The surface this nanobody covers is a helical stretch of its target and the loops beside it, where leucines, prolines and aromatic rings lie among charged side chains. The target is a REP-associated tyrosine transposase from Cypionkella sp.

Target sequence: MEQSPLTSVYFTVALRHAGDDLLVLELPRLRAAMQLTQGELAFVMPAWVVLPDHLHCIWQLPAGDADFTTRWRRIMRRFDVSLPKGPRRLAQIMGGERGIWAQDFLAEPIGSTGAMAQRMADLAQDPARHGLVEDAADWPFSSFARRGDLALA

Starting nanobody: EVQLVESGGGLVQAGGSLRLSCAASGFTFSTDFFYWYRQAPGKEREWVAAILLFDYTGYADSVKGRFTISRDNSKNTVYLQMNSLKPEDTAVYYCNVLPLDTSSGVDEYWGQGTQVTVSS

Modelled complex:
């Protein structure tokens, strides 16, 4: 029999300007934006990693309500509005009429348990792949972090 | 009630050093994100340094190599060691905290500020 259908999607979401570390520096604001949005438009996030200028995550979305574009738009707007005022924020806004986020984000449906396992493995290794740490489990801003129980959403 | 109290500011000659302290009370200290900001007269408040989970640190380009942020969880205190001070570092310095263990939204708290004046 069919199990209750959840739509699983892998995302890569990036800042417009590579090399910024805004996402890790302002992670509590990102968390708040995600939690507020999650309370309005449900999703479950079993895996995530936040890097200085981009993030990867996996969402599980309800059957019949898989509009991840609206969810990301609300998250991004809430994050943007929450940022402290000042020259750093102004430079980020001035770098874009286009905003601080890259124009598009990657969304890839996950169609099997094997694909899910592969994406989980990819997320877990991403901080080491980017050279941020030697052992990926030492990166603290990850659902795979050895230390702590940080929840992004 | 959460309170942040900065201290350690003062007048110093260019090239000198100061150590700022931010004493925090009224919440659990170890999981919070701490920041130093500064505001010069007539300017917008600007970010200076951050200390995050597991002592991950970040600095504004203008202070890298000269300023060091640290914390002592046993004293609920965040420090900013400022070396090789320049006249352009003159500002009111503010401590800022974003607690992670709140139930929803972001709670942010600011201290009253401490004046740093660097004479040439």
């Amino acid at each position: 029999m069919e199990q209750s259908p959840l739509t699983s999607v892998y995302f890569t979401v990036a800042l417009r300007h590579a090399g910024d570390d805004l996402l890790v520096l302002e992670l509590p604001r990102l968390r708040a934006a995600m939690q507020l949005t999650q309370g309005e438009l449900a999703f479950v996030m079993p895996a995530w990693v936040v890097l200085p200028d981009h993030l990867h995550c996996i969402w599980q979305l309800p059957a019949g309500d898989a509009d991840f574009t609206t969810r990301w738009r609300r998250i991004m707007r809430r994050f943007d509005v929450s940022l402290p005022k000042g020259p750093r924020r102004l430079a980020q806004i001035m770098g874009g009429e286009r905003g601080i986020w890259a124009q598009d984000f990657l969304a890839e449906p996950i169609g099997s348990t094997g694909a899910m396992a592969q994406r989980m493995a990819d997320l877990a290794q991403d901080p080491a792949r980017h050279g941020l740490v030697e052992d990926a489990a030492d990166w603290p801003f990850s659902s795979f972090a050895r230390r702590g129980d940080l929840a992004l959403a | 009630e959460v309170q942040l109290v900065e201290s350690g500011g003062g007048l110093v000659q260019a090239g000198g050093s100061l150590r700022l302290s931010c004493a925090a009370s009224g919440f659990t200290f170890s999981t919070d994100f701490f920041y130093w900001y500064r505001q010069a007269p007539g300017k917008e408040r600007e970010w200076v340094a951050a200390i995050l989970l597991f002592d991950y640190t970040g600095y504004a380009d203008s202070v890298k190599g000269r300023f060091t942020i640290s914390r002592d969880n046993s004293k609920n205190t965040v420090y900013l060691q400022m070396n090789s001070l320049k006249p352009e570092d003159t500002a009111v310095y503010y401590c800022n905290v974003l607690p992670l263990d709140t139930s929803s939204g972001v709670d942010e708290y600011w201290g009253q500020g401490t004046q740093v004046t660097v004479s040439s």

Every structure and binding outcome here is a computed prediction, with no measurement behind it. Residues are numbered sequentially along each chain, not by an antibody scheme. Each variant is made from the working design, the best so far, and compared with it.

Q: In the binder's CDR2 loop, Y56 rests against the target's V24, W139 and F141. What does Y56S do?

A: Predicted affinity decreases, so the tyrosine stays. Serine only grazes target P140 and F141, although binder Y35 gains some packing against target L25. The small side chain probably cannot cover the hydrophobic surface that the ring does.

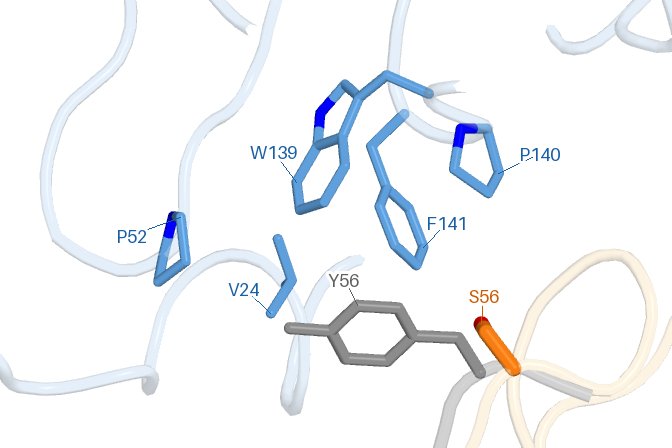
Y56S near target V24, W139, P140 and F141, with the old side chain in gray, the new one in orange and target residues in blue. Dashes in these pictures mark polar contacts in a single prediction; only those that persist from model to model count as bonds in the text.

Q: What if Y56D puts a negative charge in place of that same ring, beside target V24, W139 and F141?

A: This is predicted to diminish binding sharply, and the mutation is dropped. The binder cannot be placed reliably on the target. A plausible reason is that aspartate both gives up the ring's packing and is costly to strip of water on a nonpolar patch.

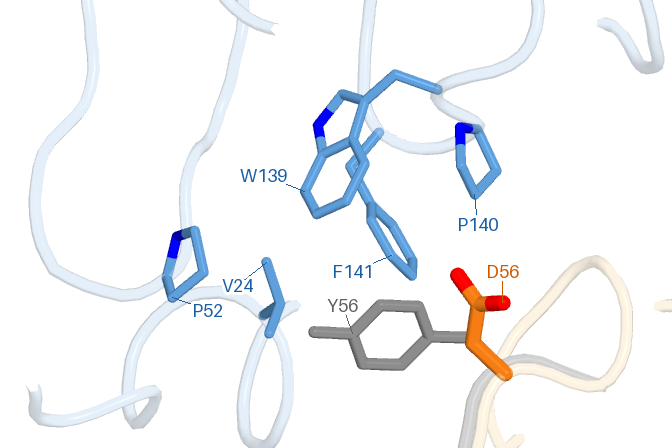
Y56D laid onto the earlier design's pose, with target V24, W139, P140 and F141.

Q: Binder D101, in CDR3, has no lasting contact with the target. Does removing its charge with D101N matter?

A: The mutation is predicted to boost binding, and it joins the working design. Asparagine makes no consistent contact either, so the interface contacts do not explain the gain.

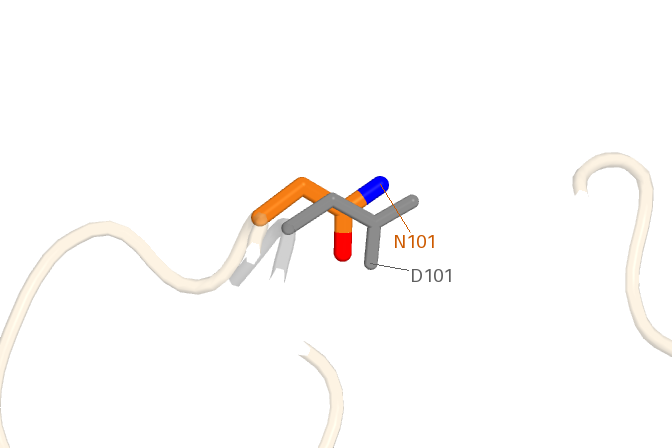
D101N, with no target residue near enough to be drawn.

Q: Binder L52 in CDR2 lies against target V24, L25 and F141. In CDR3, L98 meets target P28 and R29, while T102 brushes target R31 and Q35. How do L52F, L98F and T102I fare together?

A: They are predicted to destabilize the complex severely, and none is kept. No dependable binding arrangement emerges. The phenylalanines may be too bulky for sites that fit leucine, but the loss cannot be assigned to any one mutation.

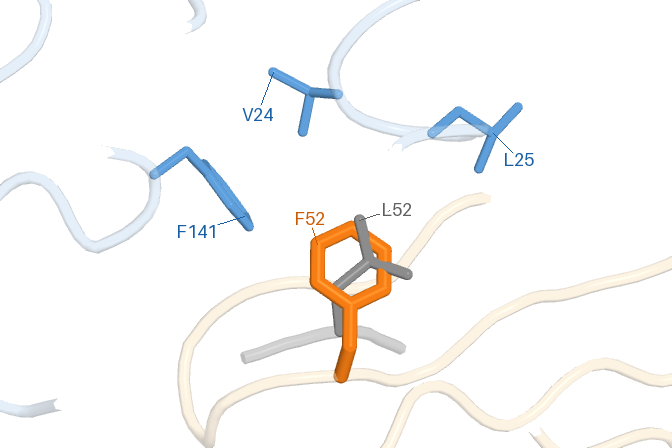
L52F beside target V24, L25 and F141.

Q: What happens when L98N alone replaces the CDR3 leucine that touches target P28 and R29?

A: Predicted affinity decreases steeply, and the leucine is retained. Asparagine still meets P28 but no longer packs against R29. It is not much smaller than leucine, so polarity is the likelier problem: an amide is a poor partner for a proline ring and the hydrocarbon stem of an arginine.

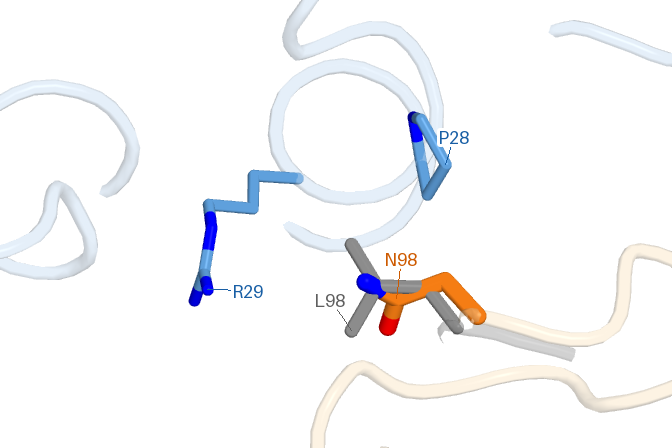
L98N beside target P28 and R29.

Q: Back in CDR2, how does Y56P compare with the tyrosine that covers target V24, W139 and F141?

A: It is predicted to diminish binding greatly and is set aside. Proline keeps no regular contact with the target, and binder L53 loses its packing against target P140. Besides removing the aromatic ring, proline restricts the backbone, which may reshape the loop.

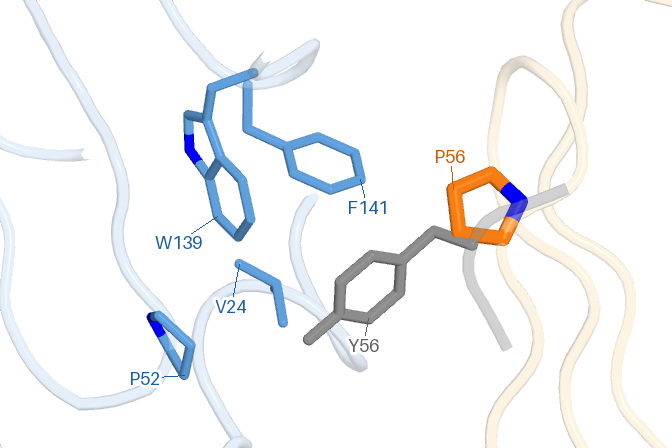
Y56P with target V24, P52, W139 and F141.

Q: Binder F33, in CDR1, sits against target L27, P28 and F141. In CDR3, T102 skims target R31 and Q35, and S103 just reaches Q35. What comes of combining F33H, T102P and S103V?

A: There is a large decrease in predicted affinity, and the working design is unchanged. The variant has no trustworthy position on the target. A more polar histidine in a hydrophobic site could be responsible, though so could the changes in CDR3.

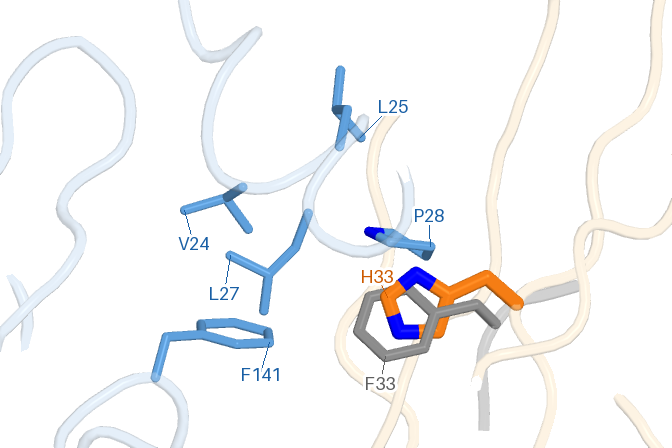
F33H among target V24, L25, L27, P28 and F141.

Q: F33W enlarges that same CDR1 ring. It comes with A50V in CDR2, where alanine lightly touches target L25, and E108L in CDR3, where glutamate forms a salt bridge with target R29. What is the result?

A: The combination is predicted to destabilize the complex strongly and is discarded. The modelled placement is too uncertain to show new contacts. Leucine cannot form the salt bridge, and the larger residues at 33 and 50 might crowd the interface, but this variant does not separate those effects.

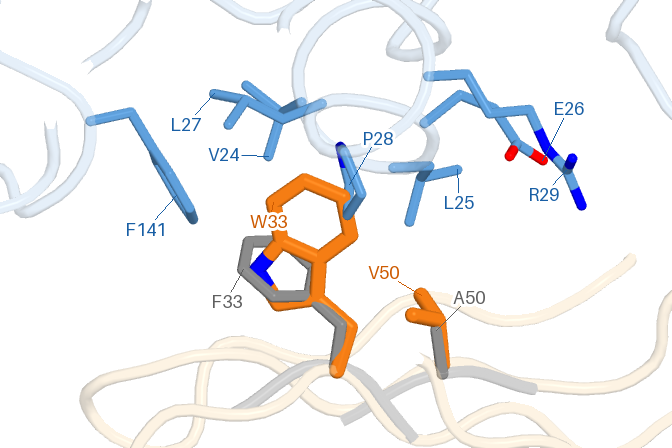
F33W and A50V laid onto the earlier design's pose, near target L25, L27, P28, R29 and F141.

Q: In CDR2, binder F54 leans on target P140 and R147, and Y56 on target V24, W139 and F141. S104 in CDR3 has no settled partner. How does a variant with F54Y, Y56I and S104G do?

A: Its predicted affinity decreases, so it is not carried forward. Y54 keeps the old packing and adds a hydrogen bond to the backbone of target R147, while G104 grazes target Q35. However, I56 meets target P140 and F141 without reaching V24 or W139, and binder L53 loses its packing on P140. Losing the ring at 56 may outweigh the new bond, in line with the single mutations there.

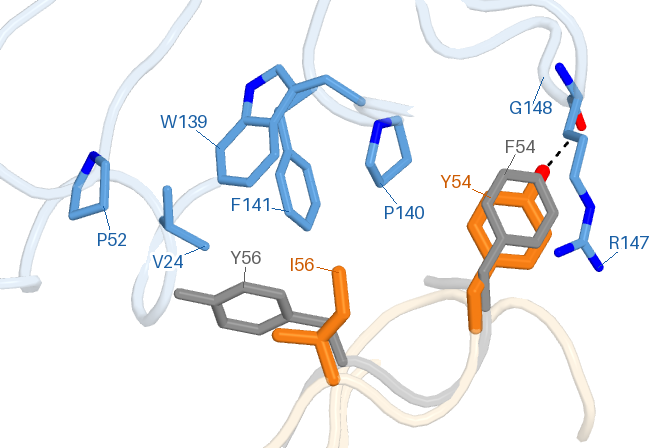
F54Y and Y56I with target V24, W139, P140, F141 and R147.

Q: Binder G105, in CDR3, makes only glancing contact with target A32. What does adding a side chain through G105N do?

A: It is predicted to diminish binding, and glycine remains. Asparagine touches A32 just as lightly, while binder F54 gains contact with target G148 and binder L53 loses it with target P140. These shifts offer no clear explanation, though the loop may favor a backbone shape that glycine adopts more easily.

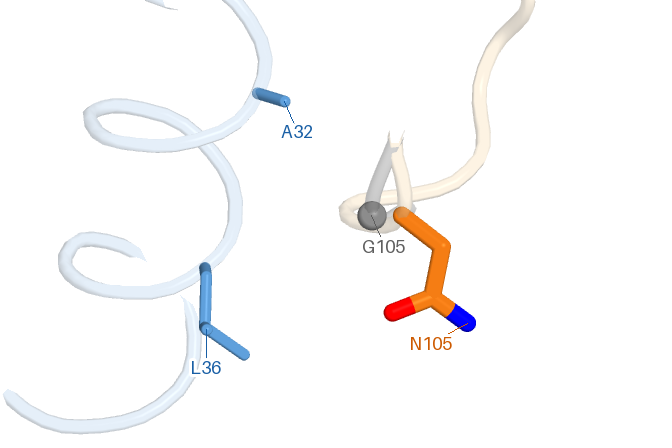
G105N near target A32 and L36.

Q: Next door in CDR3, V106 rests on target R29. How does the longer side chain of V106L fare?

A: Predicted affinity increases, and L106 enters the working design. Leucine keeps the contact with R29 and also reaches target P28. Its extra carbon probably lets it bury more of the helix's nonpolar surface.

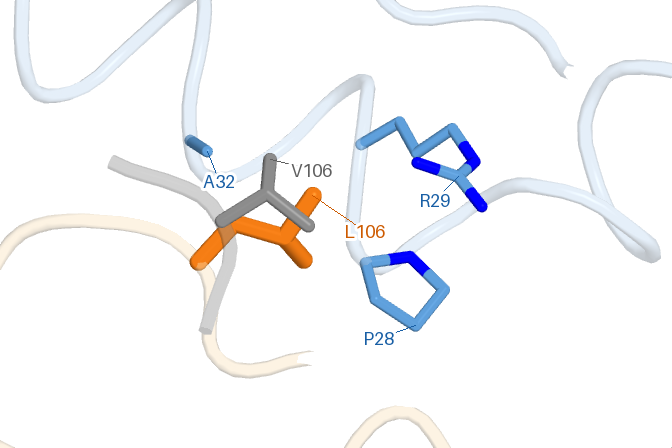
V106L with target P28, R29 and A32.

Q: What does leucine do in CDR2, where Y56L replaces the ring lying on target V24, W139 and F141?

A: Here it is predicted to destabilize the complex, so Y56 stays. Like isoleucine, it settles against target P140 and F141 and misses V24 and W139. Hydrophobicity alone seems insufficient, and the reach and flat face of tyrosine probably matter too.

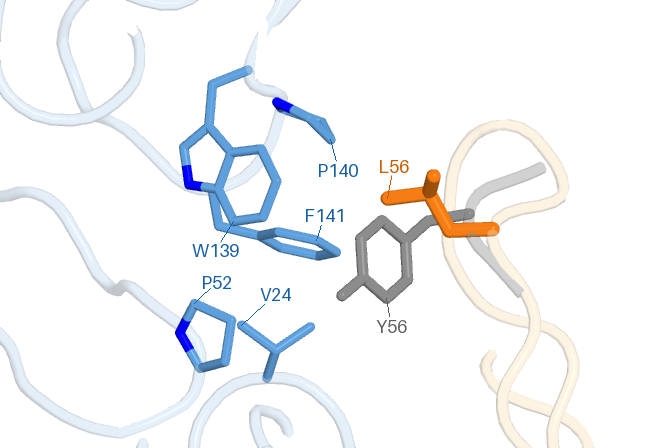
Y56L beside target V24, W139, P140 and F141.

Q: Binder F54 in CDR2 contacts target P140 and R147. In CDR3, P99 has no persistent contact and T102 just brushes target R31. What follows from F54G, P99V and T102P?

A: Together they are predicted to boost binding, and all three are carried forward. G54 only skims P140, and neither V99 nor P102 holds a contact with the target. Elsewhere, the backbone of binder G105 gains a hydrogen bond to target R31, while binder F33 loses its packing against target L27 and F141. Removing one proline and adding another may reposition CDR3 for that bond, but no single mutation can take the credit.

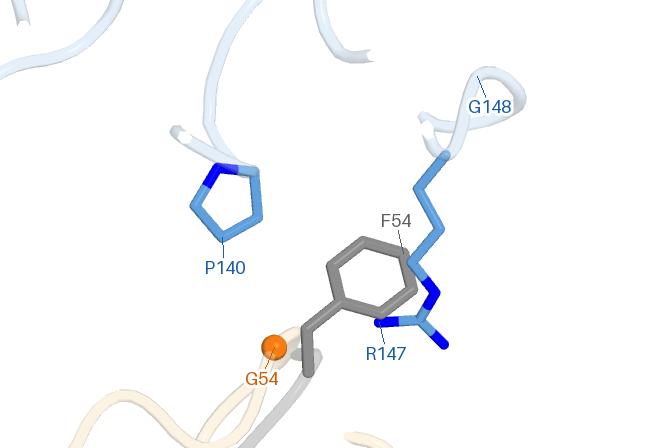
F54G near target P140, R147 and G148.

Q: Binder F33 in CDR1 now rests on target P28, L53 in CDR2 on target P140, F141 and L150, and L106 in CDR3 on target P28, R29 and A32. What do F33L, L53E and L106W do together?

A: Predicted affinity decreases drastically, and none is adopted. The model finds no convincing way to seat the binder. Glutamate brings a charge to a nonpolar patch and tryptophan may be too large beside the helix, but the share of each mutation, F33L included, is unknown.

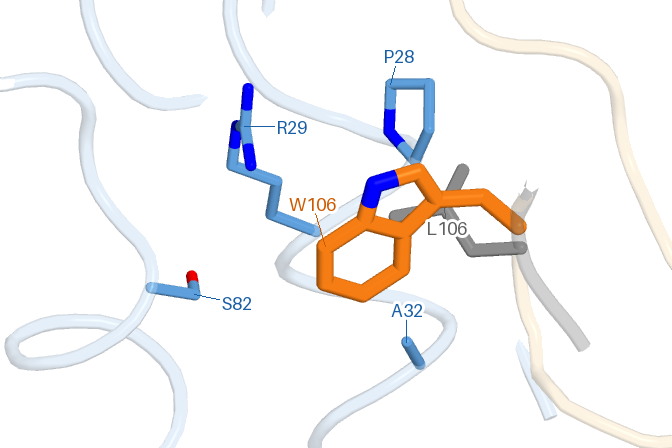
L106W with target P28, R29, A32 and S82.

Q: What about F33W by itself, at the CDR1 position where phenylalanine touches target P28?

A: Predicted affinity is essentially unchanged, and the working design keeps F33. Tryptophan reaches target L27 and F141 as well as P28, so there appears to be room for it, yet the wider contact brings no evident benefit. This hints that the earlier variant containing F33W suffered from its other mutations, although the working design has changed since then.

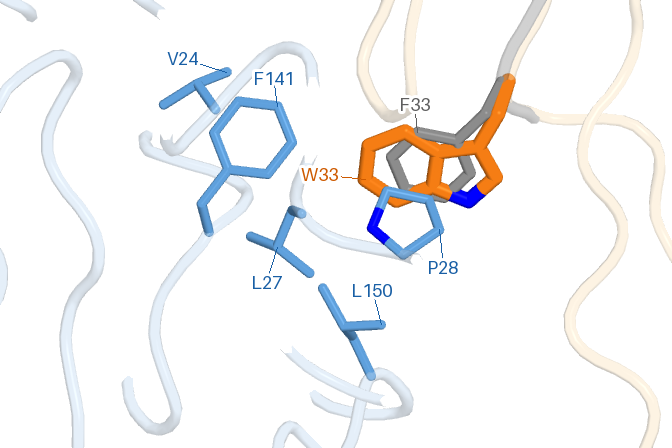
F33W among target V24, L27, P28, F141 and L150.

Q: Binder L52, in CDR2, nestles against target V24, L25 and F141. How does L52W do?

A: It is predicted to destabilize the complex greatly, and leucine is kept. Tryptophan touches the same residues and even adds a hydrogen bond to the backbone of L25, so the contacts alone do not account for the loss. Strain from fitting a large ring is a possibility, and would agree with the variant containing L52F.

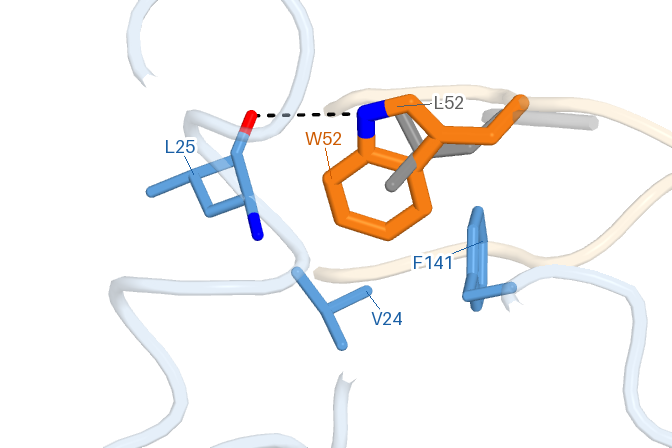
L52W beside target V24, L25 and F141.

The best design overall carries F54G, P99V, D101N, T102P and V106L. Its predicted affinity is far higher than that of the starting nanobody, and its interface is modelled with confidence.

Final sequence: EVQLVESGGGLVQAGGSLRLSCAASGFTFSTDFFYWYRQAPGKEREWVAAILLGDYTGYADSVKGRFTISRDNSKNTVYLQMNSLKPEDTAVYYCNVLVLNPSSGLDEYWGQGTQVTVSS

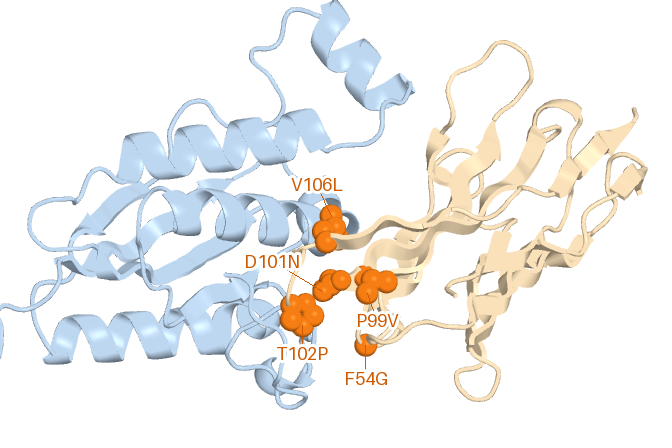
The whole final complex, with the target in pale blue, the binder in pale orange and the side chains that differ from the start as orange spheres.

The predictions favor a binder that covers this target's nonpolar surface with side chains of well-matched size. Around target V24, L25, W139, P140 and F141, that means leucine at binder position 52 and tyrosine at 56, which outperforms every replacement tried. Binder L53 and the framework's W47 also lie on this patch, and binder Y35 hydrogen-bonds to the backbone of target L25, though none of these is tested alone. Position 54 can do without its ring, at least alongside P99V and T102P.

Along the target helix at P28, R29, R31 and A32, the predictions favor leucines at binder positions 98 and 106 and accept either phenylalanine or tryptophan at 33. The best design also keeps L100 against the helix, glycine at 105 with its backbone bond to target R31, and E108 in a salt bridge with target R29.

The changes to avoid, on these predictions, are losing the ring at binder position 56, especially to aspartate or proline, and placing a bulky aromatic at 52 or asparagine at 98 or 105. An extra hydrogen bond or a larger side chain is not enough by itself to raise predicted affinity.